How does a binder cover an aromatic ring and nearby aliphatic side chains when charged groups of both signs border them? That is the problem at this site on WbuC, a protein from Enterobacteriaceae, and the binder here is a nanobody. All structures and changes in binding are computed, not measured.

Target sequence: MKVSFVSQDDFENLIQEAFASVRLRSHLLLHESPNDAVQRIMIGLVKGTYIPPHFHEFQHQWEHFHVFQGEVELMLFDSNGCLNKKVILGGQSKNIIAQISPLTPHTLVCRSPTAVIMEIKEGPFDEKCAKVIPSWSYSEDYSILSRDRIIAMMGQLSIGDRFSL

Starting nanobody: EVQLVESGGGLVQAGGSLRLFCAASGFTSSGSRAAWLRQAPGKRREWVALITSDEDDSYADSVKDRFTISRDNAKNTVSLQMNSLKPEDTAIYFCARSLEDGRLLWGQGTQVTVSS

This is the structural model for those sequences.
Amino acid sequence: MKVSFVSQDDFENLIQEAFASVRLRSHLLLHESPNDAVQRIMIGLVKGTYIPPHFHEFQHQWEHFHVFQGEVELMLFDSNGCLNKKVILGGQSKNIIAQISPLTPHTLVCRSPTAVIMEIKEGPFDEKCAKVIPSWSYSEDYSILSRDRIIAMMGQLSIGDRFSL
Amino acid sequence: EVQLVESGGGLVQAGGSLRLFCAASGFTSSGSRAAWLRQAPGKRREWVALITSDEDDSYADSVKDRFTISRDNAKNTVSLQMNSLKPEDTAIYFCARSLEDGRLLWGQGTQVTVSS
Repeated sequence: MKVSFVSQDDFENLIQEAFASVRLRSHLLLHESPNDAVQRIMIGLVKGTYIPPHFHEFQHQWEHFHVFQGEVELMLFDSNGCLNKKVILGGQSKNIIAQISPLTPHTLVCRSPTAVIMEIKEGPFDEKCAKVIPSWSYSEDYSILSRDRIIAMMGQLSIGDRFSL
Repeated sequence: EVQLVESGGGLVQAGGSLRLFCAASGFTSSGSRAAWLRQAPGKRREWVALITSDEDDSYADSVKDRFTISRDNAKNTVSLQMNSLKPEDTAIYFCARSLEDGRLLWGQGTQVTVSS
């Protein structure tokens, strides 16, 4: 049986990779195969990364987020794209872990300069059915300028506001 | 050649202020991200401030409300205003920039020493 470790050096590498990436985030997979029953993903985030609001359509596709460093904001939306809840995770906040049911549109926003989180979800992973981007969400294919405008808009949303530029 | 050079470090008494500068050459500052990091002896690097290409700034809890990151595109510089300094702010401070082409640049660091 093989033992593997994740250290503070791995967190530093994740953050450096995220800072250098176009998408301002990076991933370290702790599972060996998409077929693993439990998918475990370390994620480095840099302020300005844009994760499109999305949901998972199948009943077994819960998600678990655990904040190891920094501070992120979890945003939950209704099916029409109106913000119905936002919660700070990590940092000075009382909440460190969030678990999200399937069919729940959500995203994470990096609030600190950098963050390190872990995502845990039930496998197997199938890229064709992994997640759904609602029609009111914006794709990540926008230019860097458009991405920064979307992130600025997200910072201004209040409960009840529609996710819209 | 693209280079980052930090300046403005030095010795200051607790409660004092310093302003660090990070000068860049060989690229435009628009469309890039900038950050300040620090490393105290025997400790891990800490990302203390970051400013996006859209001028959205953020700070580590340890320096929030005391430090301000800013950018001067005319001078192609990024600065860190450090107020109400404490002995625990003593560290080597590094500037980092990420370029639009994906290159990651680091400065060599500038020493800040806060005496009690």

Numbering runs sequentially along each chain, not by an antibody scheme. At the start, all three CDRs and framework Trp47 surround the target's Phe19, while CDR2 also reaches target Lys47 and Asp148. Each round mutates the best nanobody so far, the parent sequence, and is compared with it.

## Round 1: Thr52→Lys, Asp54→Pro, Gly102→Asp

In CDR2, Thr52 grazes target Lys47 and Gly48, and Asp54 rests against target Asp148. Gly102 in CDR3 skims target Ala20.

With these mutations, predicted binding deteriorates. The variant cannot be placed reliably on the target. A lysine near the target's Lys47 may be repelled, but any of the three could be responsible.

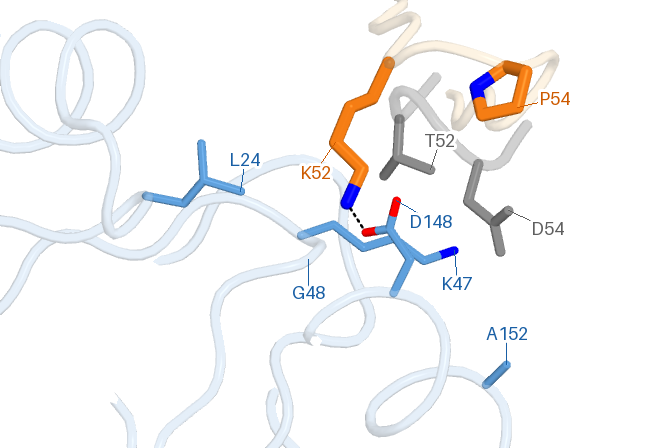
Thr52→Lys and Asp54→Pro near target Lys47, Gly48 and Asp148, with old side chains gray, new ones orange and target residues blue. Here and below, any dashes link polar atoms that lie close in one sampled model; some don't hold up in repeat predictions, and the text doesn't count them.

## Round 2: Ser98→Phe

Ser98 in CDR3 lies against target Phe19 and hydrogen-bonds to its backbone.

The computed effect of Ser98→Phe on binding is a large reduction, and no dependable pose emerges. Phenylalanine cannot donate that hydrogen bond, and its rigid ring may crowd the site.

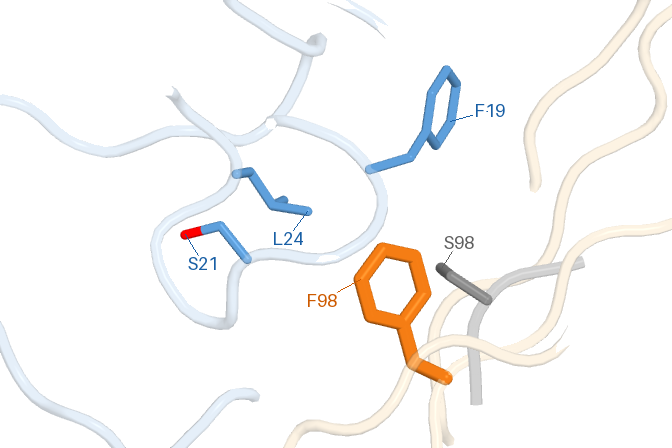
Ser98→Phe beside target Phe19, Ser21 and Leu24.

## Round 3: Arg33→Tyr, Ser98→Gly

Arg33 in CDR1 hydrogen-bonds to the target backbone at Phe19 and Ser21 and leans on Phe19 and Leu24, though it lies near the target's like-charged Arg147. Ser98 bonds to the same stretch.

Predicted affinity turns out far lower, with the pose uncertain. Removing both of the side chains that bond to this backbone is a plausible cause.

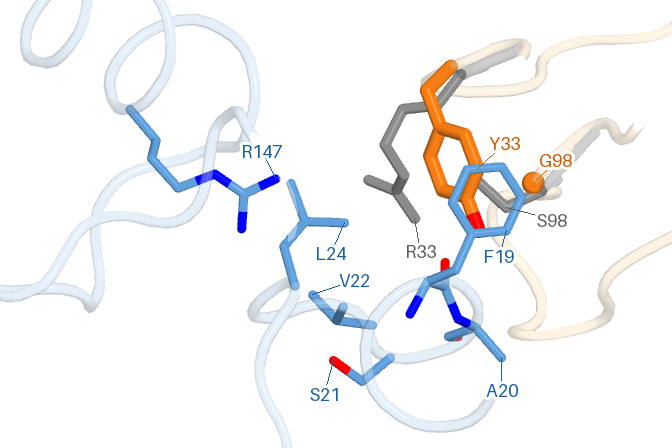
Arg33→Tyr and Ser98→Gly, overlaid on the parent's pose, near target Phe19, Ser21 and Leu24.

## Round 4: Arg33→Glu

This mutation reverses the charge of Arg33, which bonds to the target backbone close to target Arg147.

It is worth a look because it severely impairs predicted binding, leaving no trustworthy pose. Glutamate might attract Arg147, but it cannot donate hydrogen bonds to backbone carbonyls, and those bonds seem to matter more.

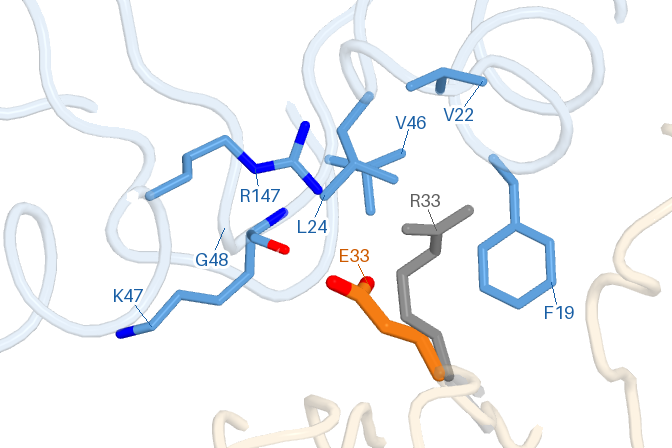
Arg33→Glu, overlaid on the parent's pose, near target Phe19, Leu24 and Arg147.

## Round 5: Thr52→Leu

Thr52 makes only glancing contact with target Lys47 and Gly48.

According to the prediction, Thr52→Leu makes the binder better at holding the target. Leu52 reaches target Leu24, probably burying nonpolar surface that the shorter threonine misses. Elsewhere, binder Trp47 gains a hydrogen bond to target Glu12, binder Ser98 loses its backbone bond, and binder Asp56 now lies near target Asp148. Leu52 joins the parent sequence.

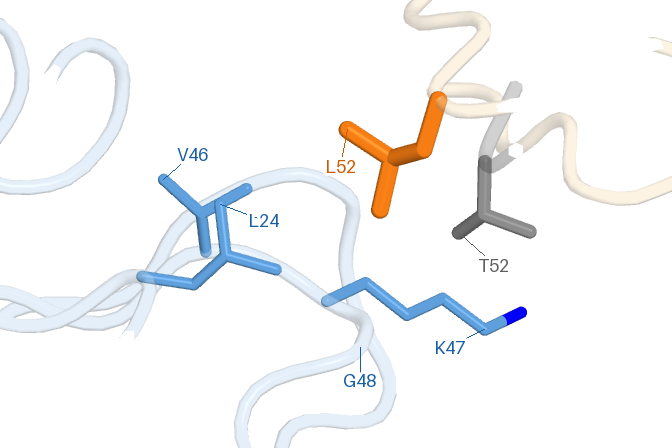
Thr52→Leu beside target Leu24, Lys47 and Gly48.

## Round 6: Ala34→Val, Asp57→Gln

Ala34 in CDR1 only brushes target Phe19, and Asp57 in CDR2 has no lasting contact.

Relative to the parent sequence, modelled binding deteriorates. Val34 remains marginal and Gln57 just reaches target Lys47, while binder Leu52 loses contact with target Leu24. The pair may shift the loops without adding anything useful.

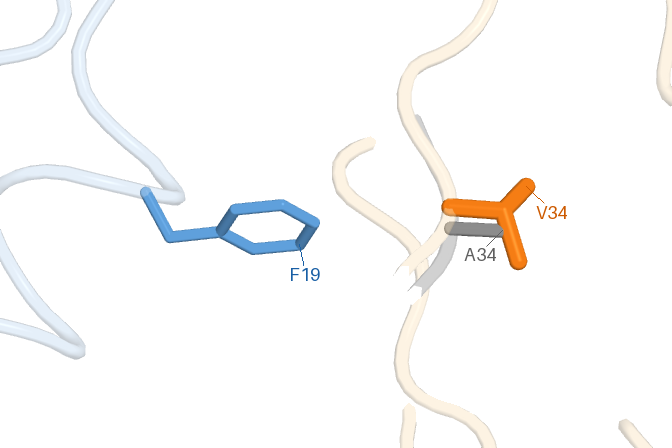
Ala34→Val near target Phe19.

## Round 7: Leu104→Pro

Leu104 in CDR3 lies against target Gln16 and Phe19.

The predicted effect on binding is a steep reduction. Pro104 sits on target Ala20 instead. Binder Arg33 loses its bond to target Ser21, and binder Leu52 leaves target Leu24. New contacts, including a salt bridge from binder Asp56 to target Lys47, do not compensate. With these neighbours, proline seems to unsettle the fit around Phe19.

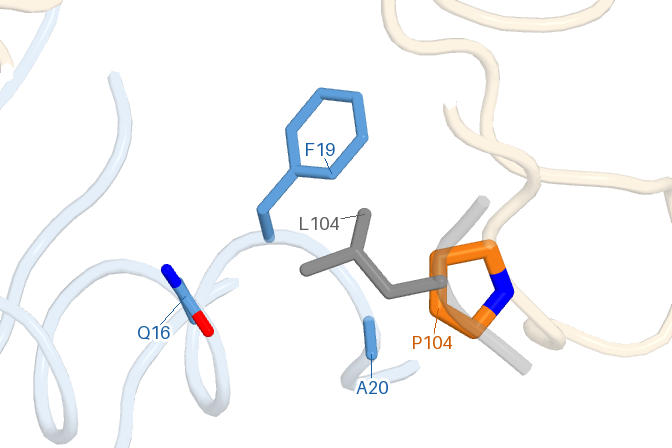
Leu104→Pro beside target Gln16, Phe19 and Ala20.

## Round 8: Arg33→Val, Tyr59→Ile, Gly102→Leu

Arg33 bonds to the target backbone, whereas Tyr59 in CDR2 and Gly102 merely graze target Pro113 and Ala20, respectively.

Computed affinity comes out much lower, and the binder finds no convincing position. Losing Arg33 with no replacement donor is the likeliest cause, although the other mutations may contribute.

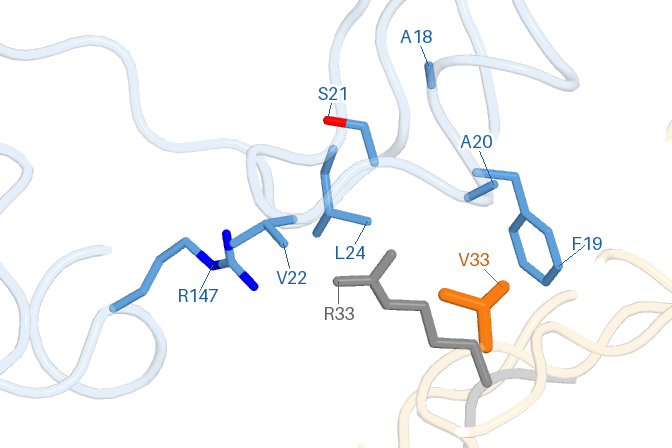
Arg33→Val, overlaid on the parent's pose, near target Phe19, Ser21 and Leu24.

## Round 9: Ala35→Val, Leu50→Lys, Ser58→Asp

Ala35 in CDR1 and Leu50 in CDR2 both touch target Phe19, and Leu50 also meets Pro113. Ser58 in CDR2 rests on target Lys47.

The combination deserves a look because it sharply weakens predicted binding. No pose is reliable. Burying a lysine at position 50 in nonpolar surroundings could be costly, but that effect is not isolated here.

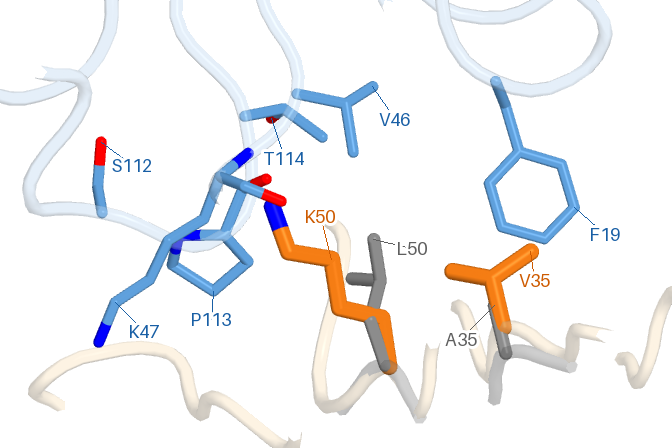
Leu50→Lys and Ala35→Val, overlaid on the parent's pose, near target Phe19, Lys47 and Pro113.

## Round 10: Ser98→Asp

In this parent, Ser98 contacts target Phe19 without a hydrogen bond.

According to the prediction, Ser98→Asp makes the binder far worse at holding the target, and its placement becomes uncertain. A carboxylate is probably ill suited to an aromatic ring and nearby backbone carbonyls.

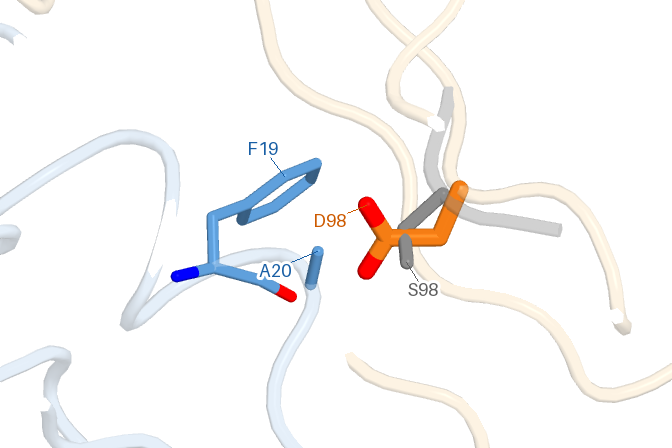
Ser98→Asp, overlaid on the parent's pose, beside target Phe19 and Ala20.

## Round 11: Gly102→Ile

Gly102 sits at the edge of the interface, skimming target Ala20.

With Gly102→Ile, predicted binding deteriorates. Isoleucine also only skims Ala20, so the contacts do not explain the loss. The loop may need glycine's flexibility.

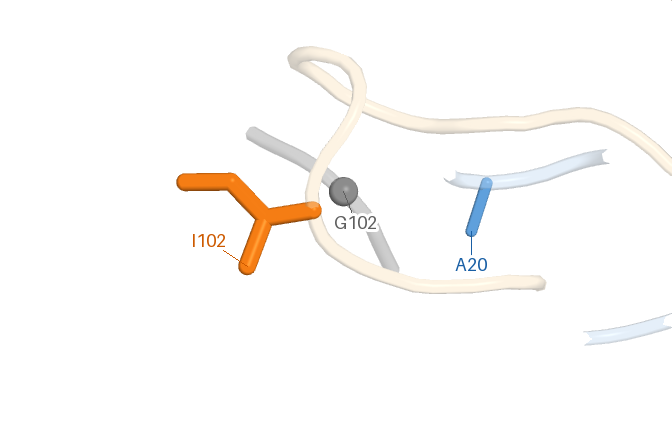
Gly102→Ile near target Ala20.

## Round 12: Asp56→Leu, Tyr59→Phe

Asp56 in CDR2 lies close to the target's equally negative Asp148, and Tyr59 brushes target Pro113.

The computed effect on binding is an improvement. Leu56 lightly touches target Lys47, Gly48 and Asp148, and Phe59 brushes Pro113 as before. Relief of charge repulsion is the likely reason, though the mutations are not tested separately. Both are carried forward.

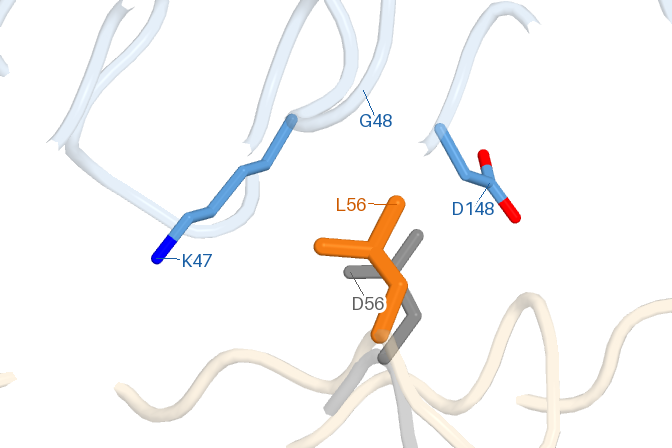
Asp56→Leu near target Lys47, Gly48 and Asp148.

## Round 13: Arg33→Ile, Ser98→Lys, Leu104→Pro

Arg33 now bonds to the target backbone at Phe19, Ser21 and Val22, still near target Arg147. Ser98 touches target Phe19, and Leu104 touches Gln16 and Phe19.

Predicted affinity turns out higher. Lys98 takes over the backbone bonds to Phe19 and Ser21 and lies along Phe19 and Leu24. Ile33 also covers Leu24, and Pro104 meets Phe19 and Ala20. Binder Arg44 gains a salt bridge to target Glu12, while binder Ala35 and Leu50 lose contact with Phe19.

The donor has moved from CDR1 to CDR3, which may explain why Arg33 can now be replaced, and the clash of charges between position 33 and Arg147 is gone. Pro104 was harmful alone, so its effect either depends on context or is outweighed. All three enter the parent sequence.

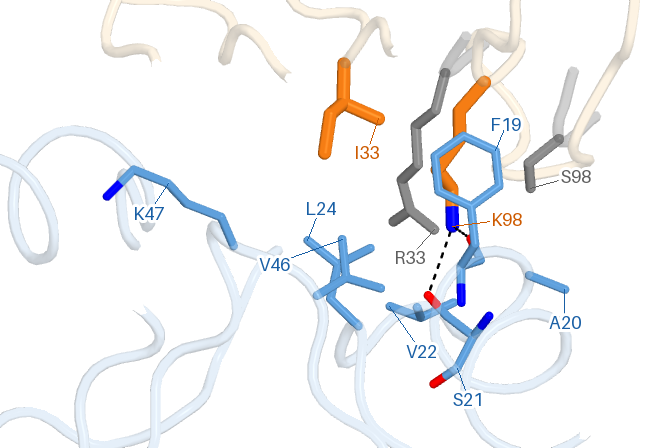
Arg33→Ile and Ser98→Lys beside target Phe19, Ser21 and Leu24.

## Round 14: Leu52→Ser, Ser53→His, Asp54→Thr

Leu52 now lies against target Lys47, Gly48 and Asp148. Ser53 hydrogen-bonds to Asp148 through both backbone and side chain, and Asp54 sits near that same acid.

This set merits a look because it greatly impairs modelled binding. His53 keeps a hydrogen bond to Asp148 and Thr54 rests against it, but Ser52 hardly reaches the target, and binder Trp106 loses target Phe19. The lost packing probably outweighs any relief of repulsion.

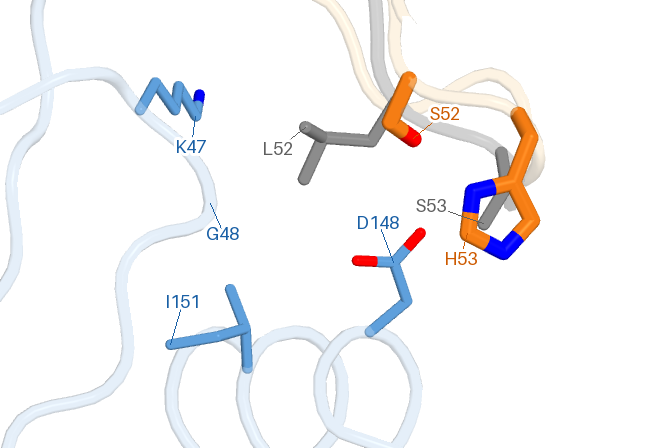
Leu52→Ser and Ser53→His near target Lys47, Gly48 and Asp148.

## Round 15: Leu52→Phe

Here Leu52 changes alone, from its place against target Lys47, Gly48 and Asp148.

According to the prediction, the mutation makes the binder worse at holding the target. Phe52 touches more of it, including Leu24, Arg147 and Ile151, yet binder Ser53 loses its hydrogen bonds to Asp148. The ring may push CDR2 out of position.

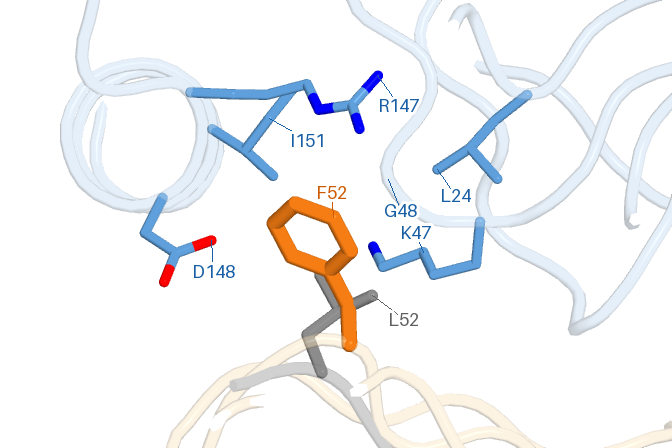
Leu52→Phe among target Leu24, Gly48, Arg147, Asp148 and Ile151.

## Round 16: Phe59→Tyr, Ala96→Val, Arg97→Lys

Phe59 grazes target Pro113. In CDR3, Ala96 rests on target Phe19 and Arg97 only brushes it.

Predicted binding persists essentially unchanged. The new residues make much the same contacts, while binder Leu56 settles against target Asp148 and binder Ser53 loses its bonds there. Small gains and losses may cancel, and the parent sequence is retained.

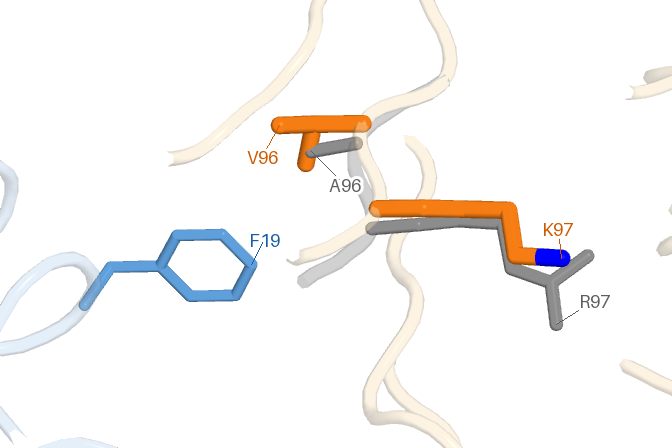
Ala96→Val and Arg97→Lys beside target Phe19.

## Round 17: Leu50→Phe

Leu50 rests against target Pro113.

The computed effect of Leu50→Phe on binding is a large reduction. Phe50 reaches target Phe19, Val46 and Lys47 as well as Pro113, while binder Ser58 loses target Ser112. The ring is probably too bulky for this space, despite its extra contacts.

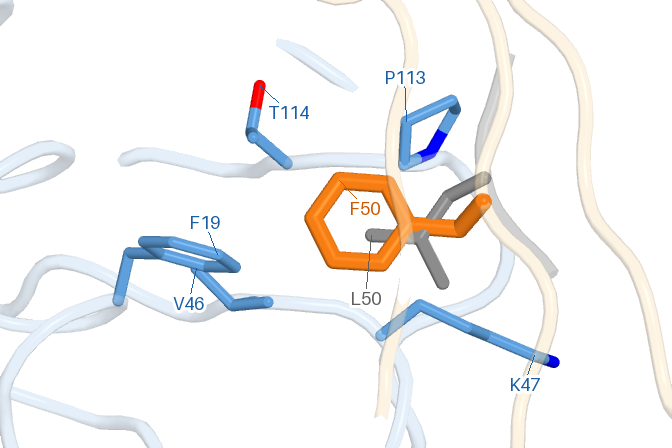
Leu50→Phe among target Phe19, Val46, Lys47 and Pro113.

## What the target asks of a binder

The best design comes from round 13 and is predicted to bind far better than the start, with a confidently modelled interface. It carries Arg33→Ile, Thr52→Leu, Asp56→Leu, Tyr59→Phe, Ser98→Lys and Leu104→Pro.

Final nanobody: EVQLVESGGGLVQAGGSLRLFCAASGFTSSGSIAAWLRQAPGKRREWVALILSDELDSFADSVKDRFTISRDNAKNTVSLQMNSLKPEDTAIYFCARKLEDGRPLWGQGTQVTVSS

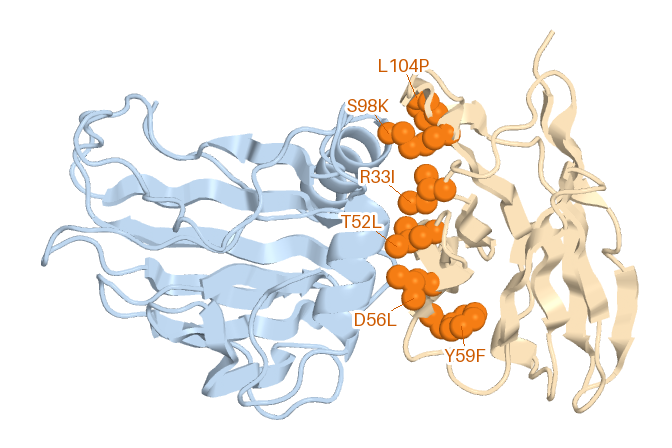
The final complex, with the target pale blue, the binder pale orange and side chains that differ from the start as orange spheres.

The predictions favor enclosing target Phe19 with nonpolar groups, here from binder Trp47, Ala96, Pro104 and Trp106. They also favor a long, positively charged donor for the target backbone at Phe19 and Ser21: either binder Arg33, or Lys98 with Ile33 alongside covering target Leu24.

In CDR2, they favor leucine at positions 50 and 52, a serine at 53 bonding to target Asp148, and probably an uncharged residue at 56. On the flank, framework Arg44 pairs with target Asp9 and Glu12, though this is never tested by mutation.

They disfavor removing the backbone donor without a replacement, acids at binder positions 33 or 98, phenylalanine at 50, 52 or 98, and a bulky replacement for Gly102. Proline at 104 is supported only together with Ile33 and Lys98.